# Design review: an antibody Fv against a Marinobacter DUF3135 protein

The target is a DUF3135 domain-containing protein from Marinobacter sp.

Target sequence: MADEKQEKHNFHAVIPWHKLEKHFRKMEKAVIAKLRRAKDDTDFRFCQGQLDLLDKLMNLPEALTLAEEDDKEKGS

Starting Fv, with heavy (H:) and light (L:) chains each numbered sequentially: VH: QVQLVQSGAEVKKPGASVKVSCKAFGYIFTSYDIHWVRQAPGQGLEWVGWIDPEDGETNYAQKFQGRVTMTRDTSISTAYMELSRLRSDDTAVYYCARDLHPGIGLGIWGQGTMVTVSS VL: DIQMTQSPSSVSASVGDRVTIACRASESKDGLVNWYQQRPGKAPQLLIYANRLLASGVPSRFSGSGSGTDFTLTINSLQPEDFATYYCQQSDEDPFTFGGGTKLEIK

In silico complex, binder last:
Amino acid sequence: MADEKQEKHNFHAVIPWHKLEKHFRKMEKAVIAKLRRAKDDTDFRFCQGQLDLLDKLMNLPEALTLAEEDDKEKGS
Amino acid sequence: QVQLVQSGAEVKKPGASVKVSCKAFGYIFTSYDIHWVRQAPGQGLEWVGWIDPEDGETNYAQKFQGRVTMTRDTSISTAYMELSRLRSDDTAVYYCARDLHPGIGLGIWGQGTMVTVSS
Amino acid sequence: DIQMTQSPSSVSASVGDRVTIACRASESKDGLVNWYQQRPGKAPQLLIYANRLLASGVPSRFSGSGSGTDFTLTINSLQPEDFATYYCQQSDEDPFTFGGGTKLEIK
């Protein structure tokens, strides 16, 4: 048998960005609907946290590109 | 960092057209609507309309319908607003702004573009 | 269209004062109101969204409240940098509409 220990980190199917973004938008719509029904400060702040996270997720391609550029600058 | 950078000030004569640009940085341009808001000197804020950069869909305030055209170029992450048949009362600072989330608020604003319409 | 009536149109106050600005919508269906600060010669900045949530970097002396048709912005312990014009805005339906503004002058 092949030595599968070196292949244990074979993660993940490739998912096109537009499919992920569409899913994040569906989640965003659900959070906004919940925000419109929010009654107390805890509900408002919980929705705010979810929207803040979704905003970061929607920016992943840009954020990952900038991180790669920073790594190149540090390297000679 | 997330920012919107607009084109420079414009001086126009009545009857001319003006096209203001708004370049986006630091985020996925097609993921958020771009709104345009204007402010005449000494006056309040007036919403002009929005554009969805993904498909180019627009919605304009009735006051501007027929005179405003909003477009975008996704290859350079830039939105445009063109206002035609200019009048002196179109003199204003024109802002582009990105929504924070749909229907929530205008979270990122450009620096504004002064458009002066005078004879 | 939803009209936003903002009051007062101007207010003069001292550093350390508490200031309250009111905004009333002509109609509402559990909509969300936003507040913006505009310093002289600068673009507006989002201050509060969804009635009461502070935008990133906004000091805690700012607070928002309200529901239905009546909304308020409160500034506790007014600071010199708070000299600005404040606008409310509804985003329940197009066209998005702003209040007429409240100019805050610091003595």

All structures and changes in binding described here come from computation, and none has been measured.

## L:Gly31 to Asn

L:Gly31, in CDR-L1, has no consistent contact with the target. Mutation to Asn is predicted to strengthen binding, and this variant becomes the current lead. The new side chain hydrogen-bonds to the backbone of target Leu35, Arg36 and Ala38, where a helix ends, and rests against Arg36 and Phe44. An amide suits such exposed backbone groups, although simply replacing a flexible glycine may also steady the loop.

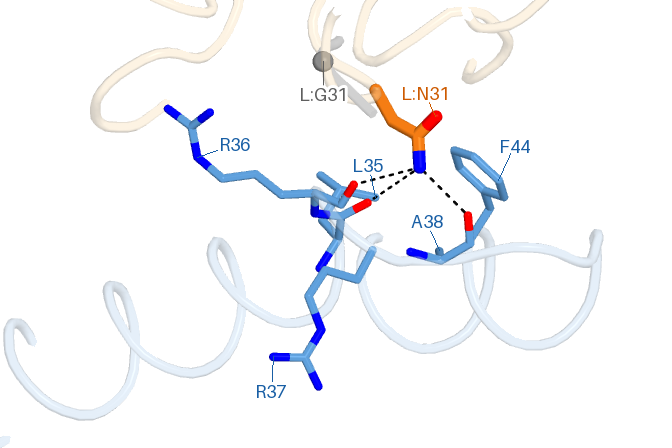
L:Gly31 (gray, overlaid on the new pose) to Asn (orange), with target Leu35, Arg36, Ala38 and Phe44 in blue. The close-ups each come from a single predicted structure, whose polar contacts are dashed; only those that persist from model to model count as bonds in the text.

## H:His101 to Phe

In CDR-H3, H:His101 hydrogen-bonds to target Glu28 and the Leu51 backbone while lying against Glu28, Leu51 and Asp55. The Phe variant scores below the current lead. Its ring still meets Leu51 and Asp55 but cannot form hydrogen bonds, which probably makes it a poorer fit between acidic residues.

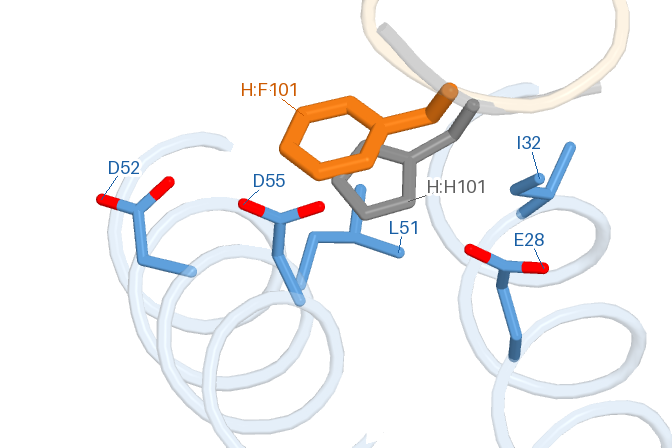
H:His101 to Phe, with target Glu28, Leu51 and Asp55.

## H:Ser31 to Ala and H:Pro102 to Arg

H:Ser31 in CDR-H1 hydrogen-bonds to target Glu21 and, through its backbone, to Arg25. H:Pro102 in CDR-H3 sits against target Glu28 and Ile32. Together the mutations leave predicted binding about the same, and neither is kept.

Ala only grazes the target. Arg makes a backbone hydrogen bond to Glu28 but brings its positive charge near target Arg25, and H:His101 loses its bond to Glu28. Gains and costs may cancel.

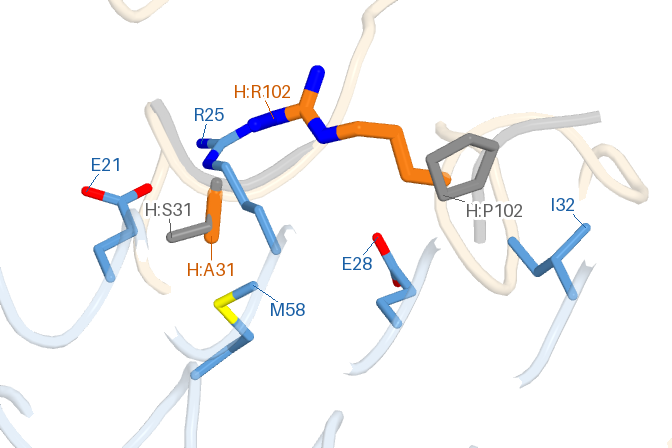
H:Ser31 to Ala and H:Pro102 to Arg, with target Glu21, Arg25 and Glu28.

## H:Tyr32 to Asn and L:Leu53 to Met

H:Tyr32 in CDR-H1 hydrogen-bonds to target Asp55, and L:Leu53 in CDR-L2 nestles against target Phe44 and Gln48. The pair brings a large predicted loss, with no reliable bound structure. Asn may be too short to reach Asp55 and Met may fit less snugly, but their effects cannot be separated.

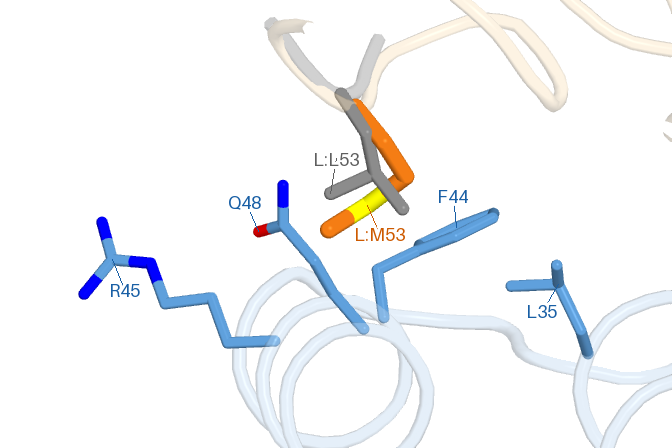
L:Leu53 to Met, with target Phe44 and Gln48.

## L:Leu53 to Ile

Here L:Leu53, the neighbor of target Phe44 and Gln48, changes alone to its isomer. This is predicted to weaken binding greatly. The Fv cannot be placed with confidence, so the new contacts are unknown. Since size and hydrophobicity hardly change, the likely problem is shape: Ile branches closer to the backbone.

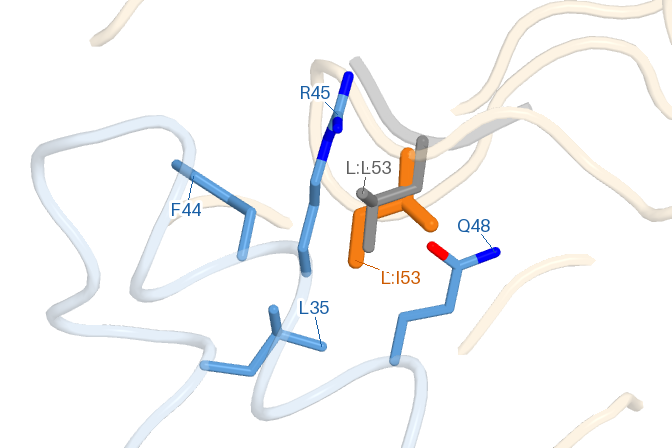
L:Leu53 to Ile, with target Leu35, Phe44 and Gln48.

## H:Thr30 to Gln and L:Tyr49 to His

H:Thr30 in CDR-H1 makes no lasting contact, whereas the framework residue L:Tyr49 leans on target Gln48 and hydrogen-bonds to it. The variant scores far below the current lead and yields no dependable complex. The shorter His may fail to reach Gln48, though a cost from H:Gln30 cannot be excluded.

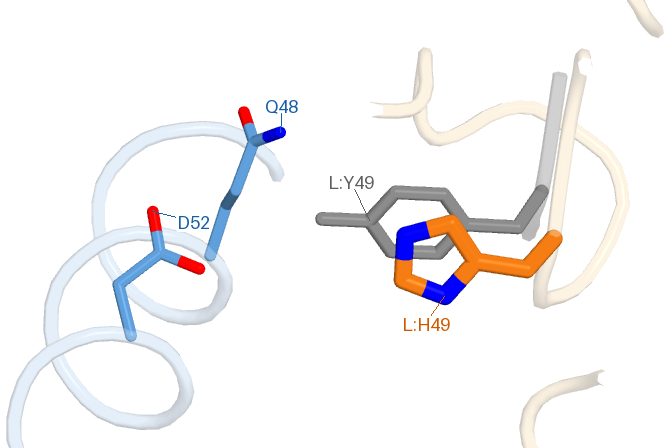
L:Tyr49 to His, with target Gln48 and Asp52.

## L:Ala50 to Ile and L:Arg52 to Trp

Both positions lie in CDR-L2, where L:Ala50 touches target Leu35 and L:Arg52 lies against target Phe44. Predicted binding falls sharply, and the binding geometry becomes uncertain. Although those target residues are hydrophobic, there may be no room for one or both of the bulkier side chains.

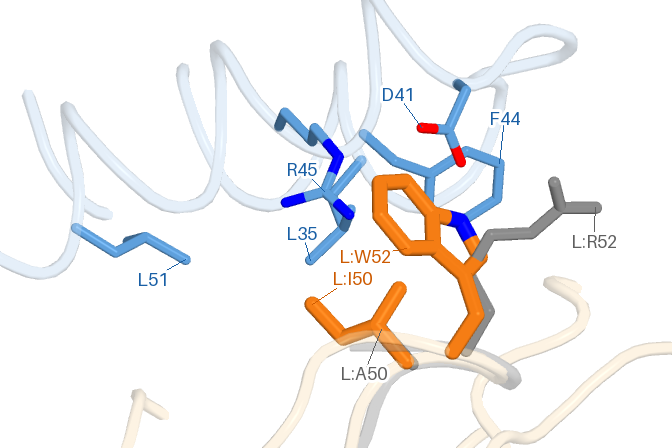
L:Ala50 to Ile and L:Arg52 to Trp, overlaid on the earlier pose, with target Leu35 and Phe44.

## H:Ser31 to Ala and H:His101 to Tyr

H:Ser31 bonds to target Glu21 and Arg25, and H:His101 to target Glu28 and the Leu51 backbone. Replacing both gives a predicted loss. Ala retains the backbone bond to Arg25 but gives up Glu21. Tyr touches Leu51 and Asp55 without the histidine's hydrogen bonds. The resemblance to the Phe variant suggests that H:Tyr101 contributes to the loss.

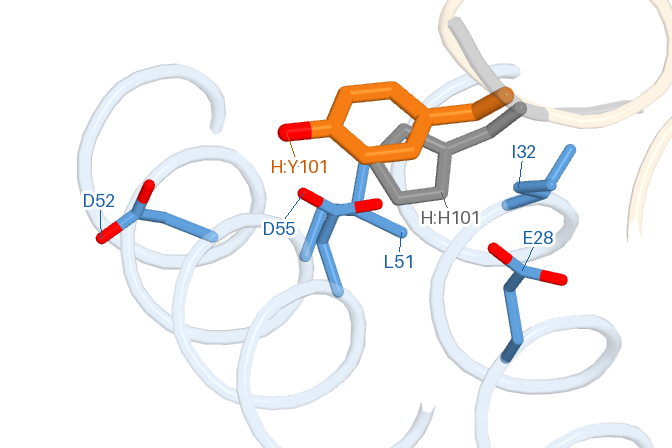
H:His101 to Tyr, with target Glu28, Leu51 and Asp55.

## H:Ser31 to Ile and H:His101 to Val

The same polar residues, partners of target Glu21 and Glu28 respectively, now become branched and hydrophobic. The variant scores far below the current lead, and no trustworthy pose emerges. Neither new side chain can hydrogen-bond, and Val also lacks a ring to lay against target Leu51 and Asp55. Either mutation could be responsible.

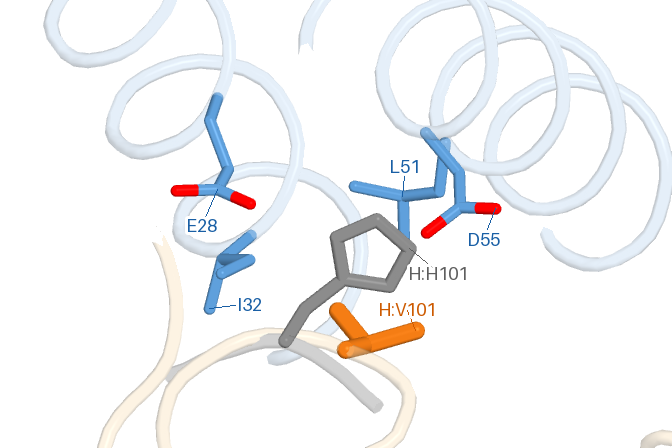
H:His101 to Val, overlaid on the earlier pose, with target Glu28, Leu51 and Asp55.

## L:Asp30 to Tyr and L:Tyr49 to Arg

L:Asp30 in CDR-L1 forms a salt bridge with target Arg36, while L:Tyr49 engages target Gln48. These mutations are predicted to weaken binding severely, leaving the contacts unresolved. Removing the charge beside Arg36 and removing the aromatic ring beside Gln48 are both plausible causes.

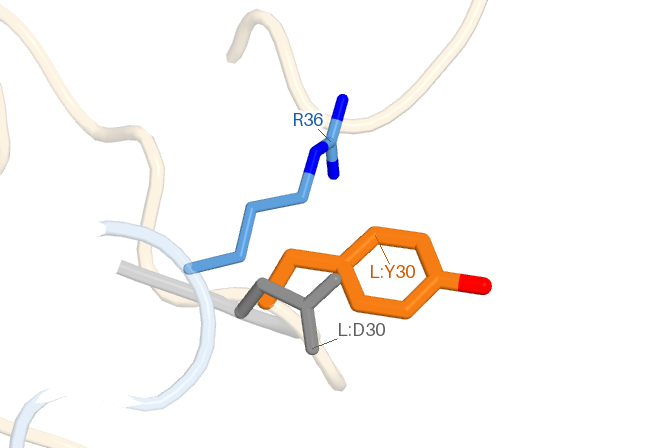
L:Asp30 to Tyr, overlaid on the earlier pose, with target Arg36.

## H:His101 to Asn

H:His101, set among target Glu28, Leu51 and Asp55, is exchanged for a smaller polar residue. The result is a large predicted loss, without a reliable model of the complex. Asn can mimic some of histidine's hydrogen bonding yet fares worse than Phe, suggesting that the ring's bulk and shape matter more than polarity alone.

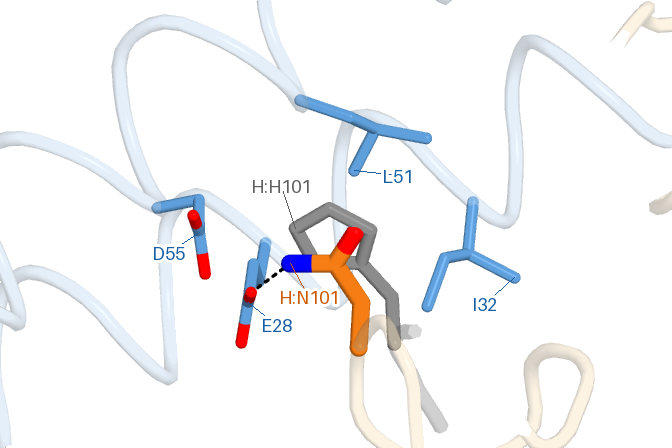
H:His101 to Asn, with target Glu28, Leu51 and Asp55.

## L:Asp30 to Glu

This mutation lengthens L:Asp30, a salt-bridge partner of target Arg36, while preserving its charge. It scores below the current lead. Glu keeps both the bridge and the packing against Arg36, so the contacts do not explain the loss.

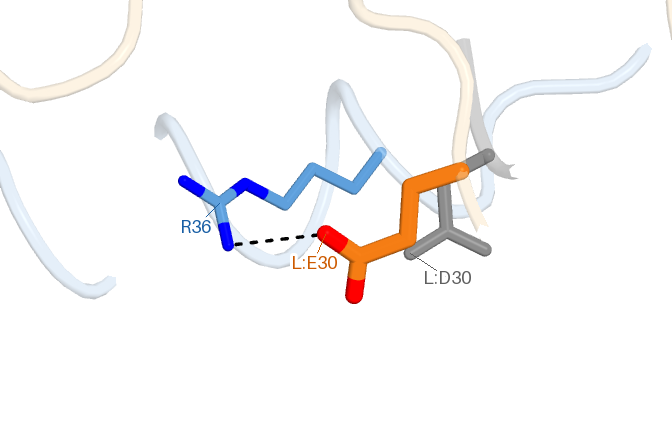
L:Asp30 to Glu, with target Arg36.

## L:Leu32 to Gln and L:Leu53 to Val

L:Leu32 in CDR-L1 rests on target Arg36, and L:Leu53 on target Phe44 and Gln48. Binding is predicted to be much weaker, and the Fv has no well-defined placement. Val branches near the backbone as Ile does, so the same shape problem may recur, although the polar Gln could also contribute.

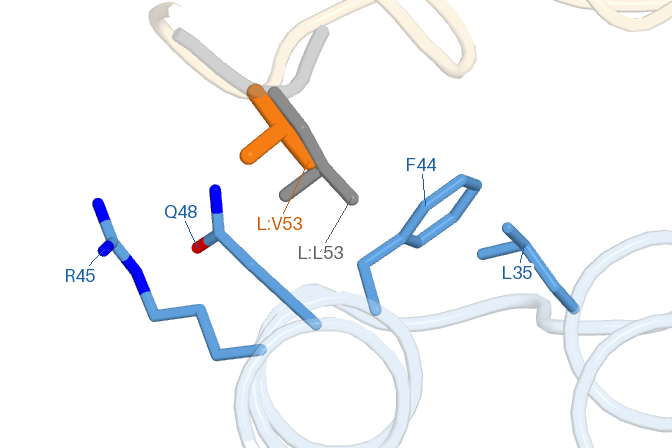
L:Leu53 to Val, overlaid on the earlier pose, with target Phe44 and Gln48.

## L:Asn31 to Trp

L:Asn31 bonds to the backbone of target Leu35, Arg36 and Ala38 and touches Arg36 and Phe44. The Trp variant scores about level with the current lead, so Asn stays.

Trp only brushes Arg36. L:Asp30 trades its salt bridge with Arg36 for a backbone hydrogen bond, L:Leu32 gains contact with Leu35, and H:Pro102 loses contact with target Ile32. The Asn hydrogen bonds thus appear dispensable: neighbors may compensate, or much of the earlier gain may come from replacing glycine.

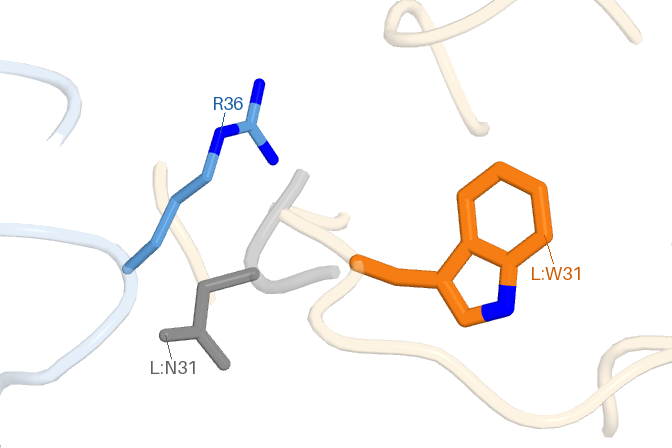
L:Asn31 to Trp, with the earlier binder overlaid on the new pose beside target Arg36.

## H:Ile28 to Thr and H:Pro102 to His

H:Ile28 in CDR-H1 touches target Pro61, and H:Pro102 touches target Glu28 and Ile32. The pair gives a predicted gain and is carried forward in the current lead.

Thr keeps the Pro61 contact, hydrogen-bonds to the backbone of target Glu62, and uses its own backbone to bond to Asn59. His hydrogen-bonds to target Arg25 and Glu28 and packs against them and Met58. Nearby, H:Ser31 gains packing on Met58 and a bond to its backbone, and H:Tyr32 bonds to the backbone of target Asp55. In exchange, H:Ser31 loses its bond to Arg25, H:His101 its bond to Glu28, and L:Asn31 its packing on Arg36. The broader polar network probably helps, but neither mutation can be credited alone.

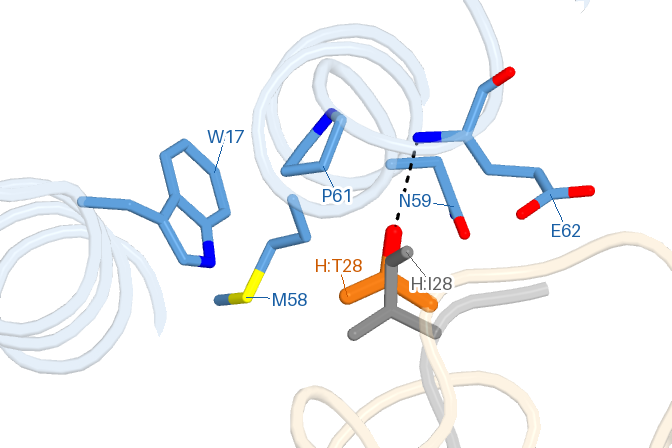
H:Ile28 to Thr, with target Asn59, Pro61 and Glu62.

## H:Ser31 to Ala and H:His101 to Tyr, alongside H:His102

In the current lead, H:Ser31 engages target Met58, and H:His101 simply rests on target Leu51. This time the pair produces a large predicted loss. Ala still touches Met58 but loses the hydrogen bond there, while its backbone bonds to target Arg25. Tyr contacts Leu51 and Asp55, and neighboring H:His102 loses its bond to target Glu28. The mutations may cost more here because they disturb the rearranged polar network.

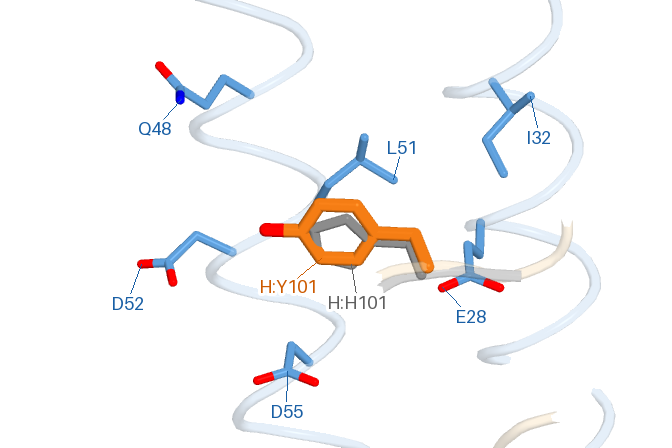
H:His101 to Tyr, with target Glu28, Gln48, Leu51 and Asp55.

## H:Asp33 to Tyr and L:Val33 to Leu

Neither H:Asp33 in CDR-H1 nor L:Val33 in CDR-L1 contacts the target consistently. The variant scores above the current lead and replaces it.

Tyr only skims target Arg25, and Leu still makes no stable contact. L:Asn31 picks up packing on target Arg36 and a bond to the Leu35 backbone. L:Asp92 in CDR-L3 exchanges its salt bridge with Arg36 for a backbone hydrogen bond, and H:His102 loses its bond to Arg25. Direct contacts do not explain the gain; one or both mutations may adjust how the loops sit.

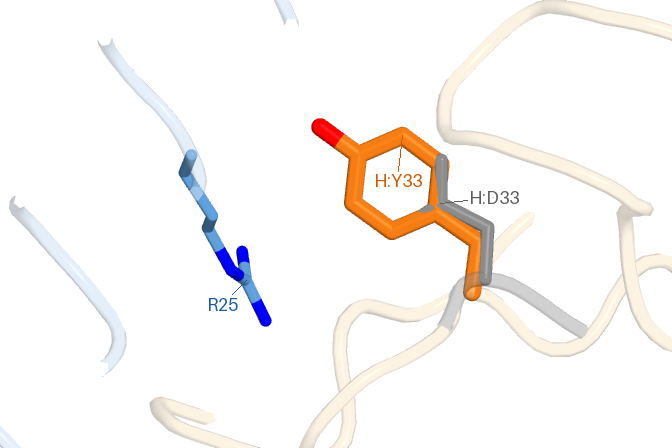
H:Asp33 to Tyr, with target Arg25.

## The resulting design

The best design carries H:Ile28 to Thr, H:Asp33 to Tyr, H:Pro102 to His, L:Gly31 to Asn and L:Val33 to Leu. It scores far above the starting Fv, and its interface is modelled with confidence.

Final sequence: VH: QVQLVQSGAEVKKPGASVKVSCKAFGYTFTSYYIHWVRQAPGQGLEWVGWIDPEDGETNYAQKFQGRVTMTRDTSISTAYMELSRLRSDDTAVYYCARDLHHGIGLGIWGQGTMVTVSS VL: DIQMTQSPSSVSASVGDRVTIACRASESKDNLLNWYQQRPGKAPQLLIYANRLLASGVPSRFSGSGSGTDFTLTINSLQPEDFATYYCQQSDEDPFTFGGGTKLEIK

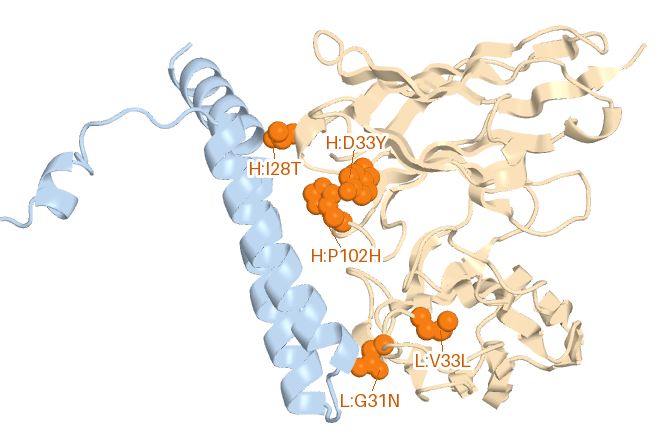
The whole final complex, with the target pale blue, the binder pale orange and the mutated side chains as orange spheres.

## What this target wants from a binder

On the light chain, the predictions favor a close fit against target Leu35, Phe44 and Gln48, supplied by L:Tyr49, L:Ala50, L:Arg52 and L:Leu53. The evidence is clearest for L:Leu53, since the others change only in pairs. Around target Arg36, they favor the short acid L:Asp30, with L:Leu32 packing alongside, and L:Asn31 over glycine, though Trp does about as well there.

On the heavy chain, they favor compact polar rings: H:His101 against target Leu51 and H:His102 by target Arg25 and Glu28. Small hydroxyl residues, H:Thr28 and H:Ser31, suit the target backbone from Met58 to Glu62. H:Tyr32 and H:Arg98 engage target Asp55, and H:Asp52 pairs with target Arg25, though neither salt bridge is probed by mutation. H:Thr28 with H:His102, and H:Tyr33 with L:Leu33, are supported only as pairs.

The predictions argue against replacing H:His101, especially with a residue lacking a ring, against lengthening L:Asp30, and against beta-branched substitutes for L:Leu53. More tentatively, they disfavor replacing L:Tyr49 or adding bulk to CDR-L2.